Student: What surface does this minibinder cover on its target, a carrier domain-containing protein from Paenibacillus?

The target sequence is: MNRDAIEHEIAGIIQNMLKLPFVDADTDLIGETGVLDSLTVMRLLAEIERRYDFTLDEDDLTLDSISSIKRLAEWVIHSKQAGQ

The starting binder is: SEEEERQEEEEATLERMIRVLEVLLEQARDERRRGRRPLSRESRIETLEFAAEAFEDALELLARLSPDDPAREDYRRRLRRAAKDIIALEEELQ

Computed backbone of the complex, before any changes:
């Protein structure tokens, strides 16, 4: 799986969910400057699982793994490899 | 139906919130049994803030769950445990 492609797709999902004009790989997702609340994070994870047709590896879940698009893309890639 | 689909989505969201709460709170309270380093104070504070928000949202979703849902008691029990973990973490960070 191509990391840059996954990052762009995740950014697109977030742009659609929040109706934002621009989201990039450096956008913070959670925390003081984050754009997502907890409910939106859960919906994002569900959409990722649906789109890539797999289940994210919750053993690797950390707050850091959902803190940015780059980290989330890494988690997606790792989960895909571990599950298959 | 659209109503059934919406309720199914809400329950799936609730279940995921509970799973995420369980994982994150365990990490924040992990006692380092296998050499893993504990989270920094800053990371534990961030975890507490996210967990408190997620917990409030999960309670709202639980309240909207059908009273006849067979998983209702399981969700309630798991959220009660999460609440205890949040309180314990809050006390540790005082």
């Amino acid at each position: 799986m191509n990391r840059d492609a996954i990052e762009h797709e995740i950014a697109g999902i977030i742009q659609n969910m929040l109706k934002l004009p621009f989201v990039d790989a450096d956008t913070d997702l959670i925390g003081e400057t984050g754009v997502l609340d907890s409910l939106t994070v859960m919906r994002l994870l569900a959409e990722i699982e649906r789109r890539y047709d797999f289940t994210l590896d919750e053993d690797d879940l950390t707050l850091d793994s959902i803190s940015s698009i780059k980290r989330l893309a890494e988690w997606v890639i790792h989960s895909k490899q571990a599950g298959q | 139906s659209e109503e059934e689909e919406r309720q199914e989505e809400e329950e799936a969201t609730l279940e995921r919130m509970i799973r995420v709460l369980e994982v994150l709170l365990e990490q924040a309270r992990d006692e380092r049994r296998r050499g893993r380093r504990p989270l920094s104070r800053e990371s534990r504070i961030e975890t507490l803030e996210f967990a408190a928000e997620a917990f409030e949202d999960a309670l709202e979703l639980l309240a909207r769950l059908s009273p006849d849902d067979p998983a209702r008691e399981d969700y309630r029990r798991r959220l009660r445990r999460a609440a205890k973990d949040i309180i314990a973490l809050e006390e540790e960070l005082q």

Tutor: It covers a patch of helices and loops where the target's nonpolar I30, L39, M42, L45, L61 and L63 lie alongside polar S38 and acidic D37, E49 and E58. The binder meets it with its first and second helices. All structures here, and all effects on binding, are computed rather than measured.

Student: Is the F50Y variant predicted to bind the target more strongly?

Tutor: No, it is predicted to bind more weakly. F50, on the binder's second helix, rests against the target's I30, S38, M42, L63 and I66. With tyrosine, the binder cannot be placed reliably. The added hydroxyl may be unwelcome among such largely nonpolar neighbors.

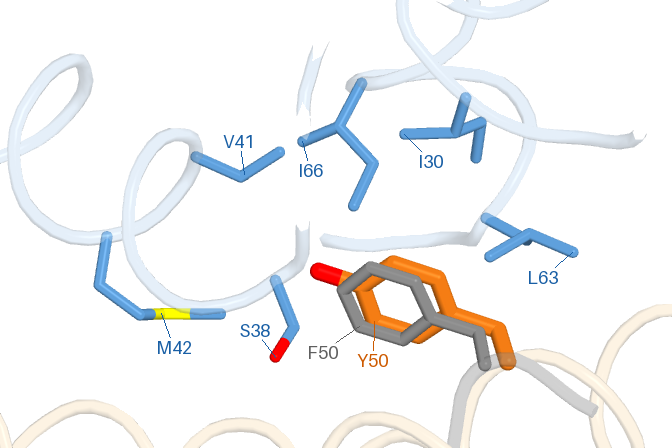
F50Y is shown near the target's I30, S38, M42, L63 and I66, with the old side chain gray, the new one orange and target residues blue. These views use one predicted model apiece and draw its polar contacts as dashes; only those that persist from model to model count as bonds in the text.

Student: Would F50L help or hurt the interaction?

Tutor: Hurt, and badly, in the prediction. There is no dependable bound arrangement to inspect. Leucine is still hydrophobic, so the position may need the size and flat shape of phenylalanine too.

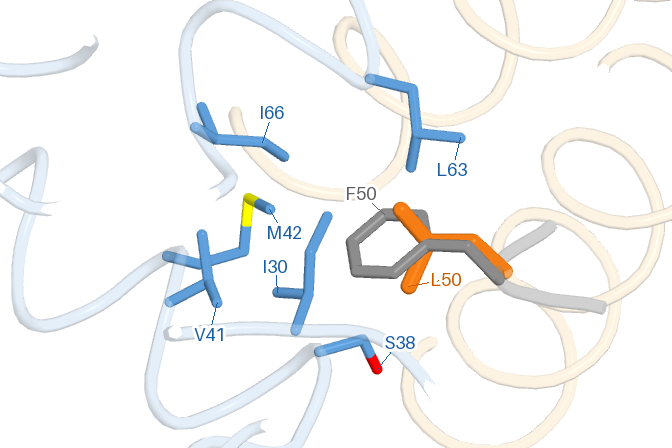
F50L is shown with the target's I30, S38, M42, L63 and I66.

Student: Is the R19M variant expected to bind less well than the parent sequence?

Tutor: No, about as well. On the binder's first helix, R19 lies against the target's E58 and forms a salt bridge with it. Methionine keeps the contact without the charge, suggesting that this bridge is dispensable. The binder's R16 also trades the target's L45 for A46. The parent sequence stays as it is.

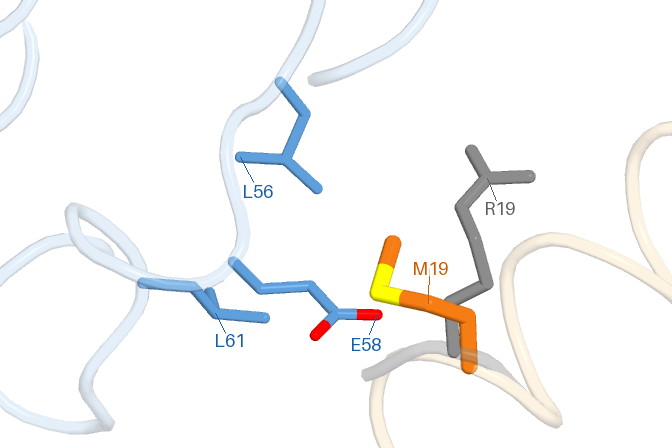
R19M appears beside the target's L56, E58 and L61.

Student: Is D57T predicted to strengthen binding?

Tutor: Yes, the computed binding is stronger. D57, on the binder's second helix, hydrogen-bonds to the target's S38, whereas threonine only grazes S38 and L39. The binder's E53 gains a hydrogen bond to the S38 side chain and stops pressing against the target's D37, though some packing by the binder's R19 and F50 is lost. Removing a negative charge near an acidic surface may help, as may the new bond. D57T enters the parent sequence.

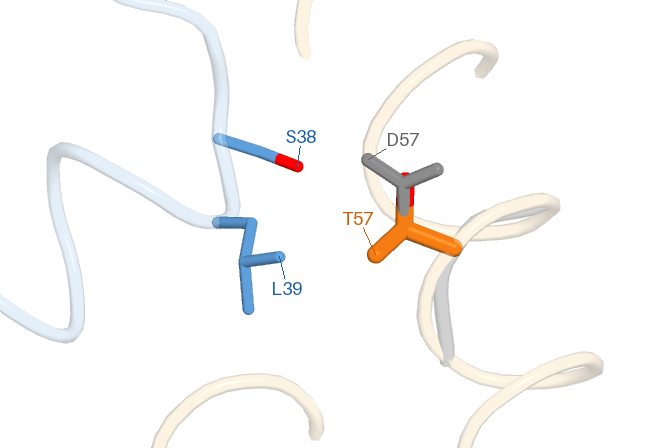
D57T is shown next to the target's S38 and L39.

Student: With T57 in place, would F50Y help or hurt?

Tutor: It is predicted to hurt a great deal. Tyrosine keeps phenylalanine's contacts with the target's I30, S38 and L63 and adds I66, while the binder's L24 loses the target's L61. The ring can evidently be accommodated, but burying its hydroxyl may be costly.

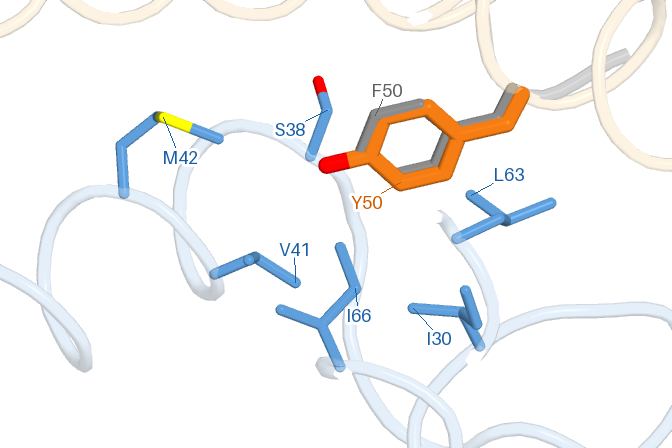
F50Y is drawn among the target's I30, S38, M42, L63 and I66.

Student: Does the R19Y variant bind less well than the parent sequence?

Tutor: Yes, far less well, as modelled. The binder's R19 now only skims the target's E58. Tyrosine lies more fully against it, and the binder's F50 regains the target's M42, so the contacts do not explain the drop.

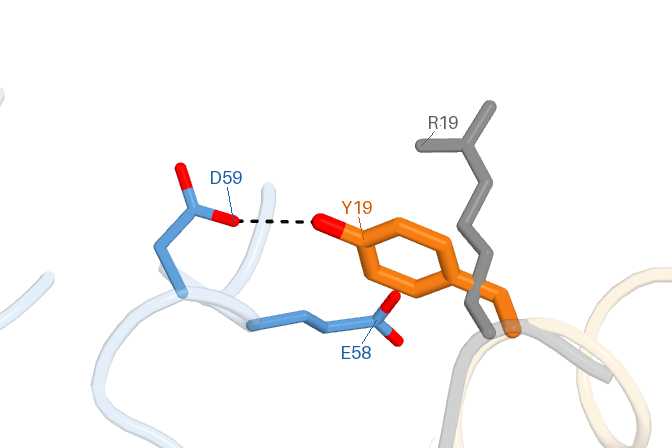
R19Y is shown with the target's E58 and D59.

Student: Is the E22R variant predicted to bind more strongly?

Tutor: Yes, it is. E22, on the binder's first helix, has no lasting contact with the target, but arginine forms a salt bridge with the target's D59. Turning a negative charge positive probably suits this acidic stretch. E22R is carried forward with D57T.

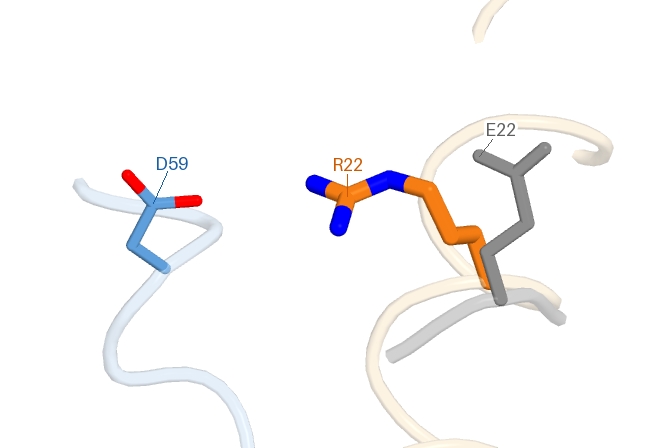
E22R appears beside the target's D59.

Student: Would F50Y help or hurt now that the binder has R22?

Tutor: Hurt, by a large predicted margin. Either ring contacts the target's I30, S38 and L63. The binder's R36 gains a hydrogen bond to the backbone of the target's D60, but the binder's R16, V23 and L24 lose their packing against the target's L45, L61 and T62, respectively. Making room for the hydroxyl may disturb how the first helix sits.

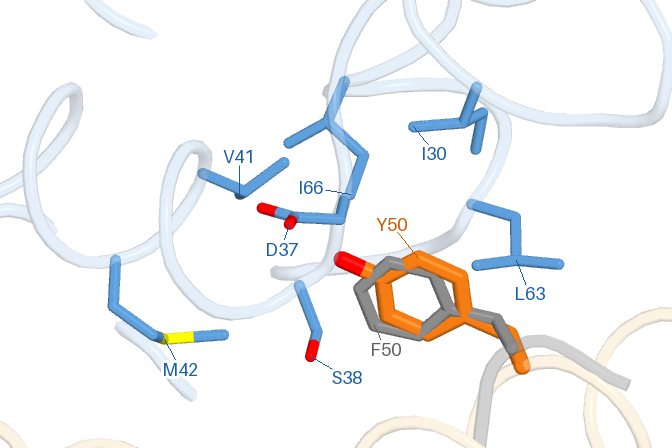
F50Y is shown amid the target's I30, D37, S38, M42 and L63.

Student: Is L21A expected to bind less well than the parent sequence?

Tutor: No, just as well. Neither side chain at this first-helix position steadily touches the target. Contacts shift elsewhere: the binder's R16 loses its salt bridge to the target's E58, for instance, while the binder's R36 gains a hydrogen bond to the target's D59 backbone. Such shifts may cancel out, and the change is not kept.

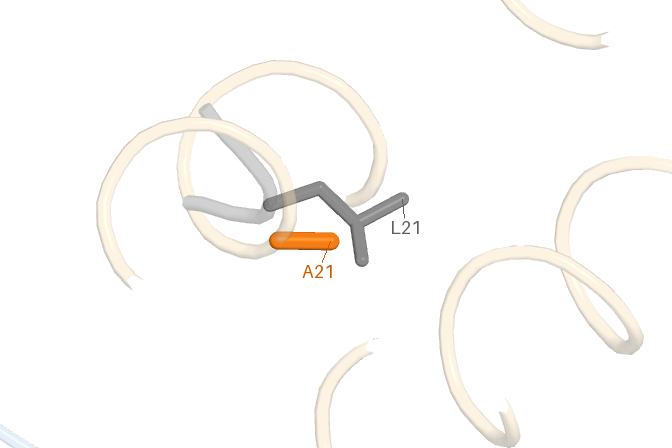
L21A is shown with no target residue close enough to draw.

Student: Is the E53D variant predicted to bind more strongly?

Tutor: No, more weakly. On the binder's second helix, E53 hydrogen-bonds to the backbone and side chain of the target's S38 and nestles against it, despite the like charge of the target's D37 nearby. Aspartate keeps those bonds and avoids D37, but loses the packing. Glutamate's extra methylene seems to be worth the repulsion.

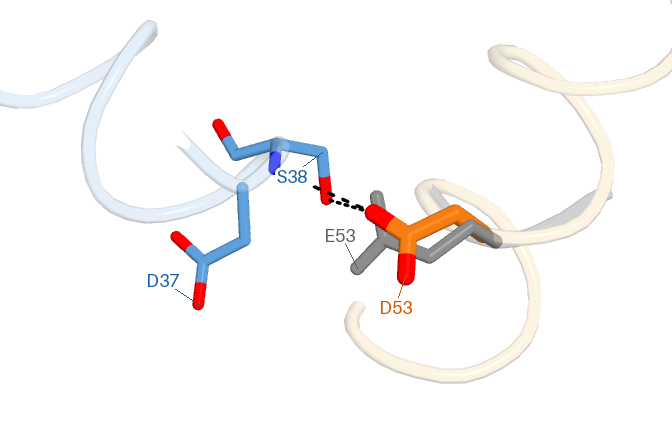
E53D is drawn with the target's D37 and S38.

Student: Would E46K help or hurt the interaction?

Tutor: Neither, really, in the prediction. At this second-helix position, glutamate and lysine both just brush the target's L63, although the binder's F50 picks up the target's I66. Lysine finds no acidic partner, which may be why this charge reversal does little. The binder keeps E46.

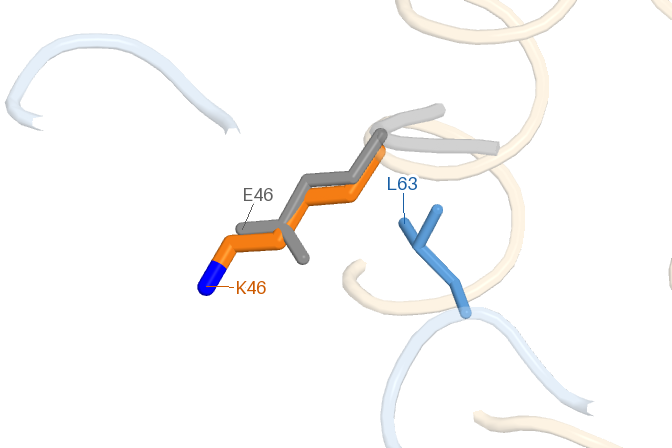
E46K appears near the target's L63.

Student: Does the D30T variant bind less well than the parent sequence?

Tutor: No, its computed binding is about the same. The position is in a binder loop, and neither residue holds a contact with the target. Removing a negative charge is apparently not enough by itself, and D30 stays.

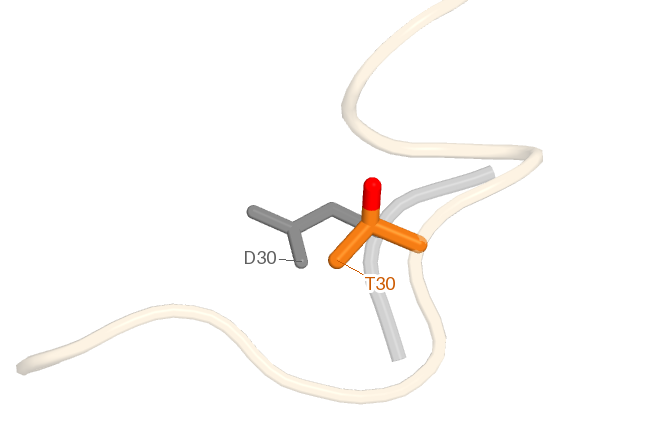
D30T is shown without any target residue in range.

Student: Is Q27L predicted to strengthen binding?

Tutor: No, it is predicted to weaken it greatly. Q27, on the binder's first helix, hydrogen-bonds to the backbone of the target's L61 and leans on T62. The leucine variant has no trustworthy placement on the target. Leucine's side chain cannot make that bond, so the amide probably helps anchor the helix to the target's loop.

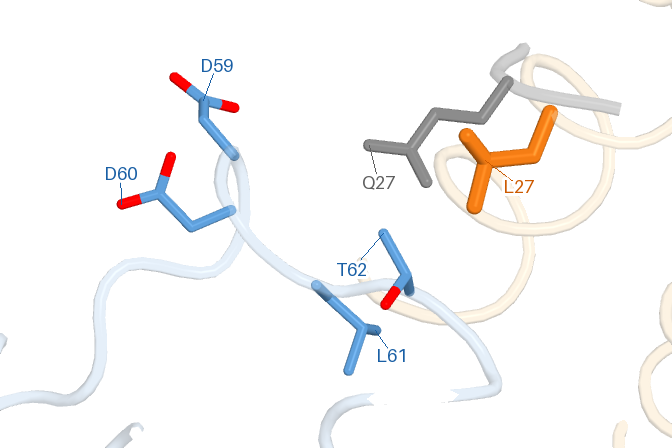
Q27L is shown alongside the target's D59, D60, L61 and T62.

Student: Would T13L help or hurt?

Tutor: Help, according to the prediction. T13, on the binder's first helix, touches only the target's M42. Leucine keeps that contact and reaches the target's L39 and R43. A larger nonpolar side chain plausibly covers more of this helix's hydrophobic face. T13L joins D57T and E22R in the parent sequence.

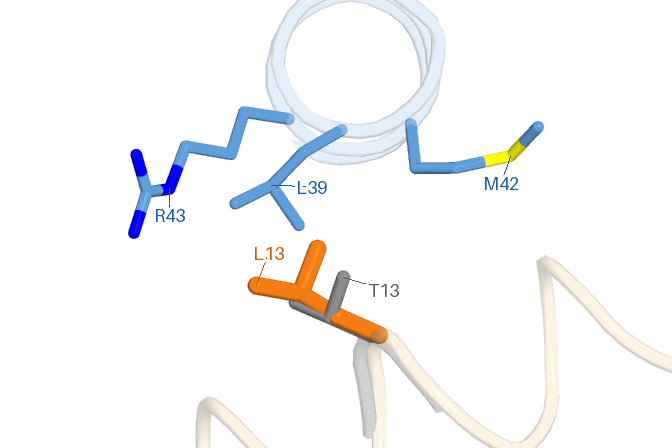
T13L is drawn with the target's L39, M42 and R43.

Student: Is the R37E variant expected to bind less well than that parent sequence?

Tutor: No, about equally well. Neither residue at this binder loop position makes a stable target contact. The binder's neighboring R36 gains a salt bridge with the target's D60, but without a clear benefit, so the change is left out.

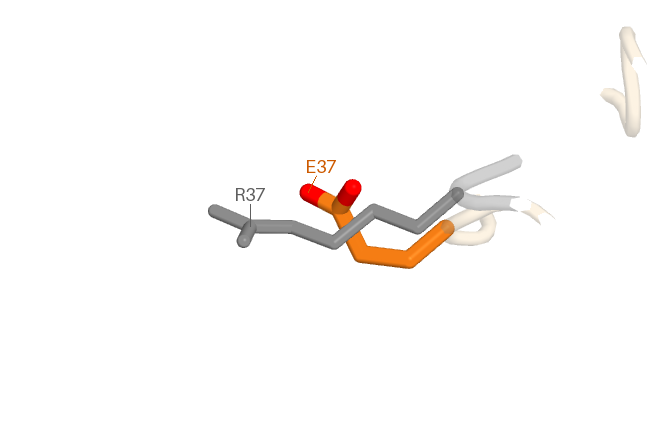
R37E is shown with no target residue near enough to include.

Student: With L13 in the binder, is E53D predicted to bind more strongly?

Tutor: No, it again comes out weaker. Aspartate preserves the hydrogen bonds to the target's S38 but gives up the packing there. The binder's R19 settles against the target's E58, which apparently does not compensate.

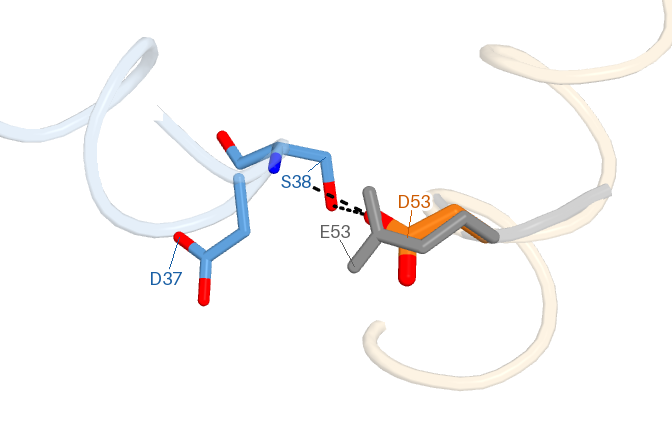
E53D appears beside the target's D37 and S38.

Student: Would M17V help or hurt the interaction?

Tutor: It is expected to hurt severely. From the binder's first helix, M17 spans the target's S38, L39 and M42, while valine reaches only M42. Among other shifts, the binder's L24 and F50 lose the target's L61 and I30, respectively, and the binder's T57 replaces E53 in bonding to the S38 side chain. Short, branched valine probably leaves a gap that flexible methionine fills.

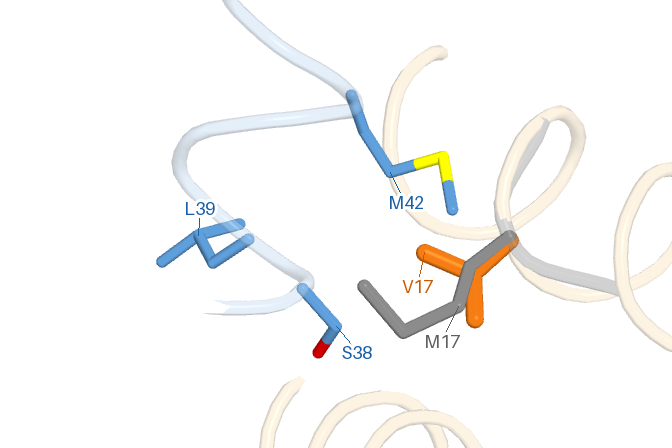
M17V is shown with the target's S38, L39 and M42.

Student: Does the E53S variant bind less well than the parent sequence?

Tutor: Yes, less well by prediction. Serine removes the like charge near the target's D37, but hardly reaches the target's S38, losing glutamate's hydrogen bonds and packing. The binder's L24 also loses the target's L61. Together with aspartate, this suggests that reach matters more here than relieving repulsion.

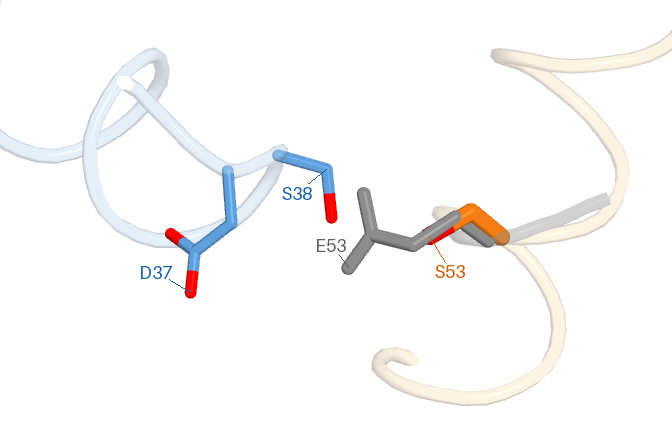
E53S is drawn next to the target's D37 and S38.

Student: Is the R16H variant predicted to bind more strongly?

Tutor: No, far more weakly. R16, on the binder's first helix, lies along the target's M42 and L45 and forms salt bridges with E49 and E58. With histidine, no reliable bound structure emerges. Being shorter and mostly uncharged, it probably cannot serve both the nonpolar patch and the acids.

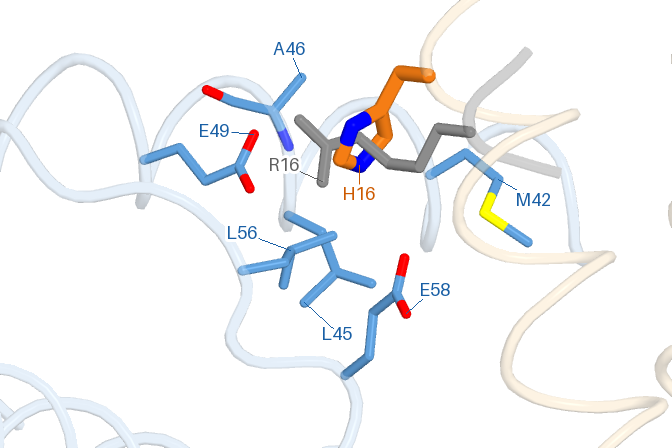
R16H is shown among the target's M42, L45, E49 and E58.

Student: Which design is best overall?

Tutor: The one carrying T13L, E22R and D57T. It is predicted to bind far better than the start, with a confidently modelled interface.

Its sequence is: SEEEERQEEEEALLERMIRVLRVLLEQARDERRRGRRPLSRESRIETLEFAAEAFETALELLARLSPDDPAREDYRRRLRRAAKDIIALEEELQ

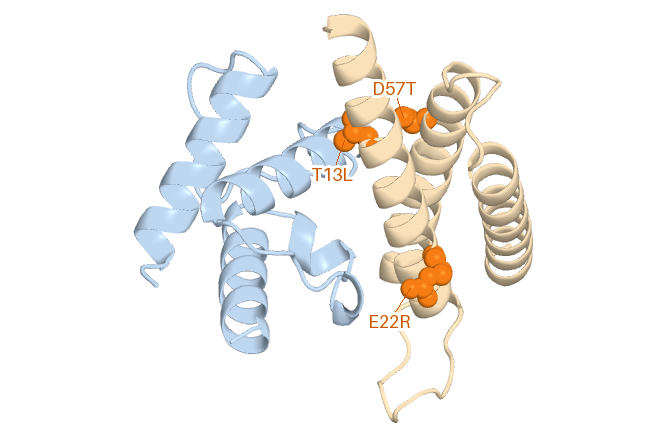
The final complex is shown with the target pale blue, the binder pale orange and the side chains changed by T13L, E22R and D57T as orange spheres.

Student: What does this target want from a binder?

Tutor: The predictions favor nonpolar side chains with enough reach over the target's L39 and M42: leucine at binder position 13 and methionine at 17. At 50 they favor phenylalanine, facing the target's I30 and L63. The binder's V20 and L24 add packing around the target's L61, though neither is varied.

Around that core, they favor polar residues with specific partners on the target: arginine at 16 for E49 and E58, arginine at 22 for D59, glutamine at 27 for the L61 backbone, and glutamate at 53 for S38. Threonine is preferred to aspartate at binder position 57.

The changes at binder positions 21, 30, 37 and 46, which have little or no target contact, make little predicted difference. The predictions argue against tyrosine at 19 or 50, leucine at 27 or 50, and shorter side chains at 16, 17 or 53.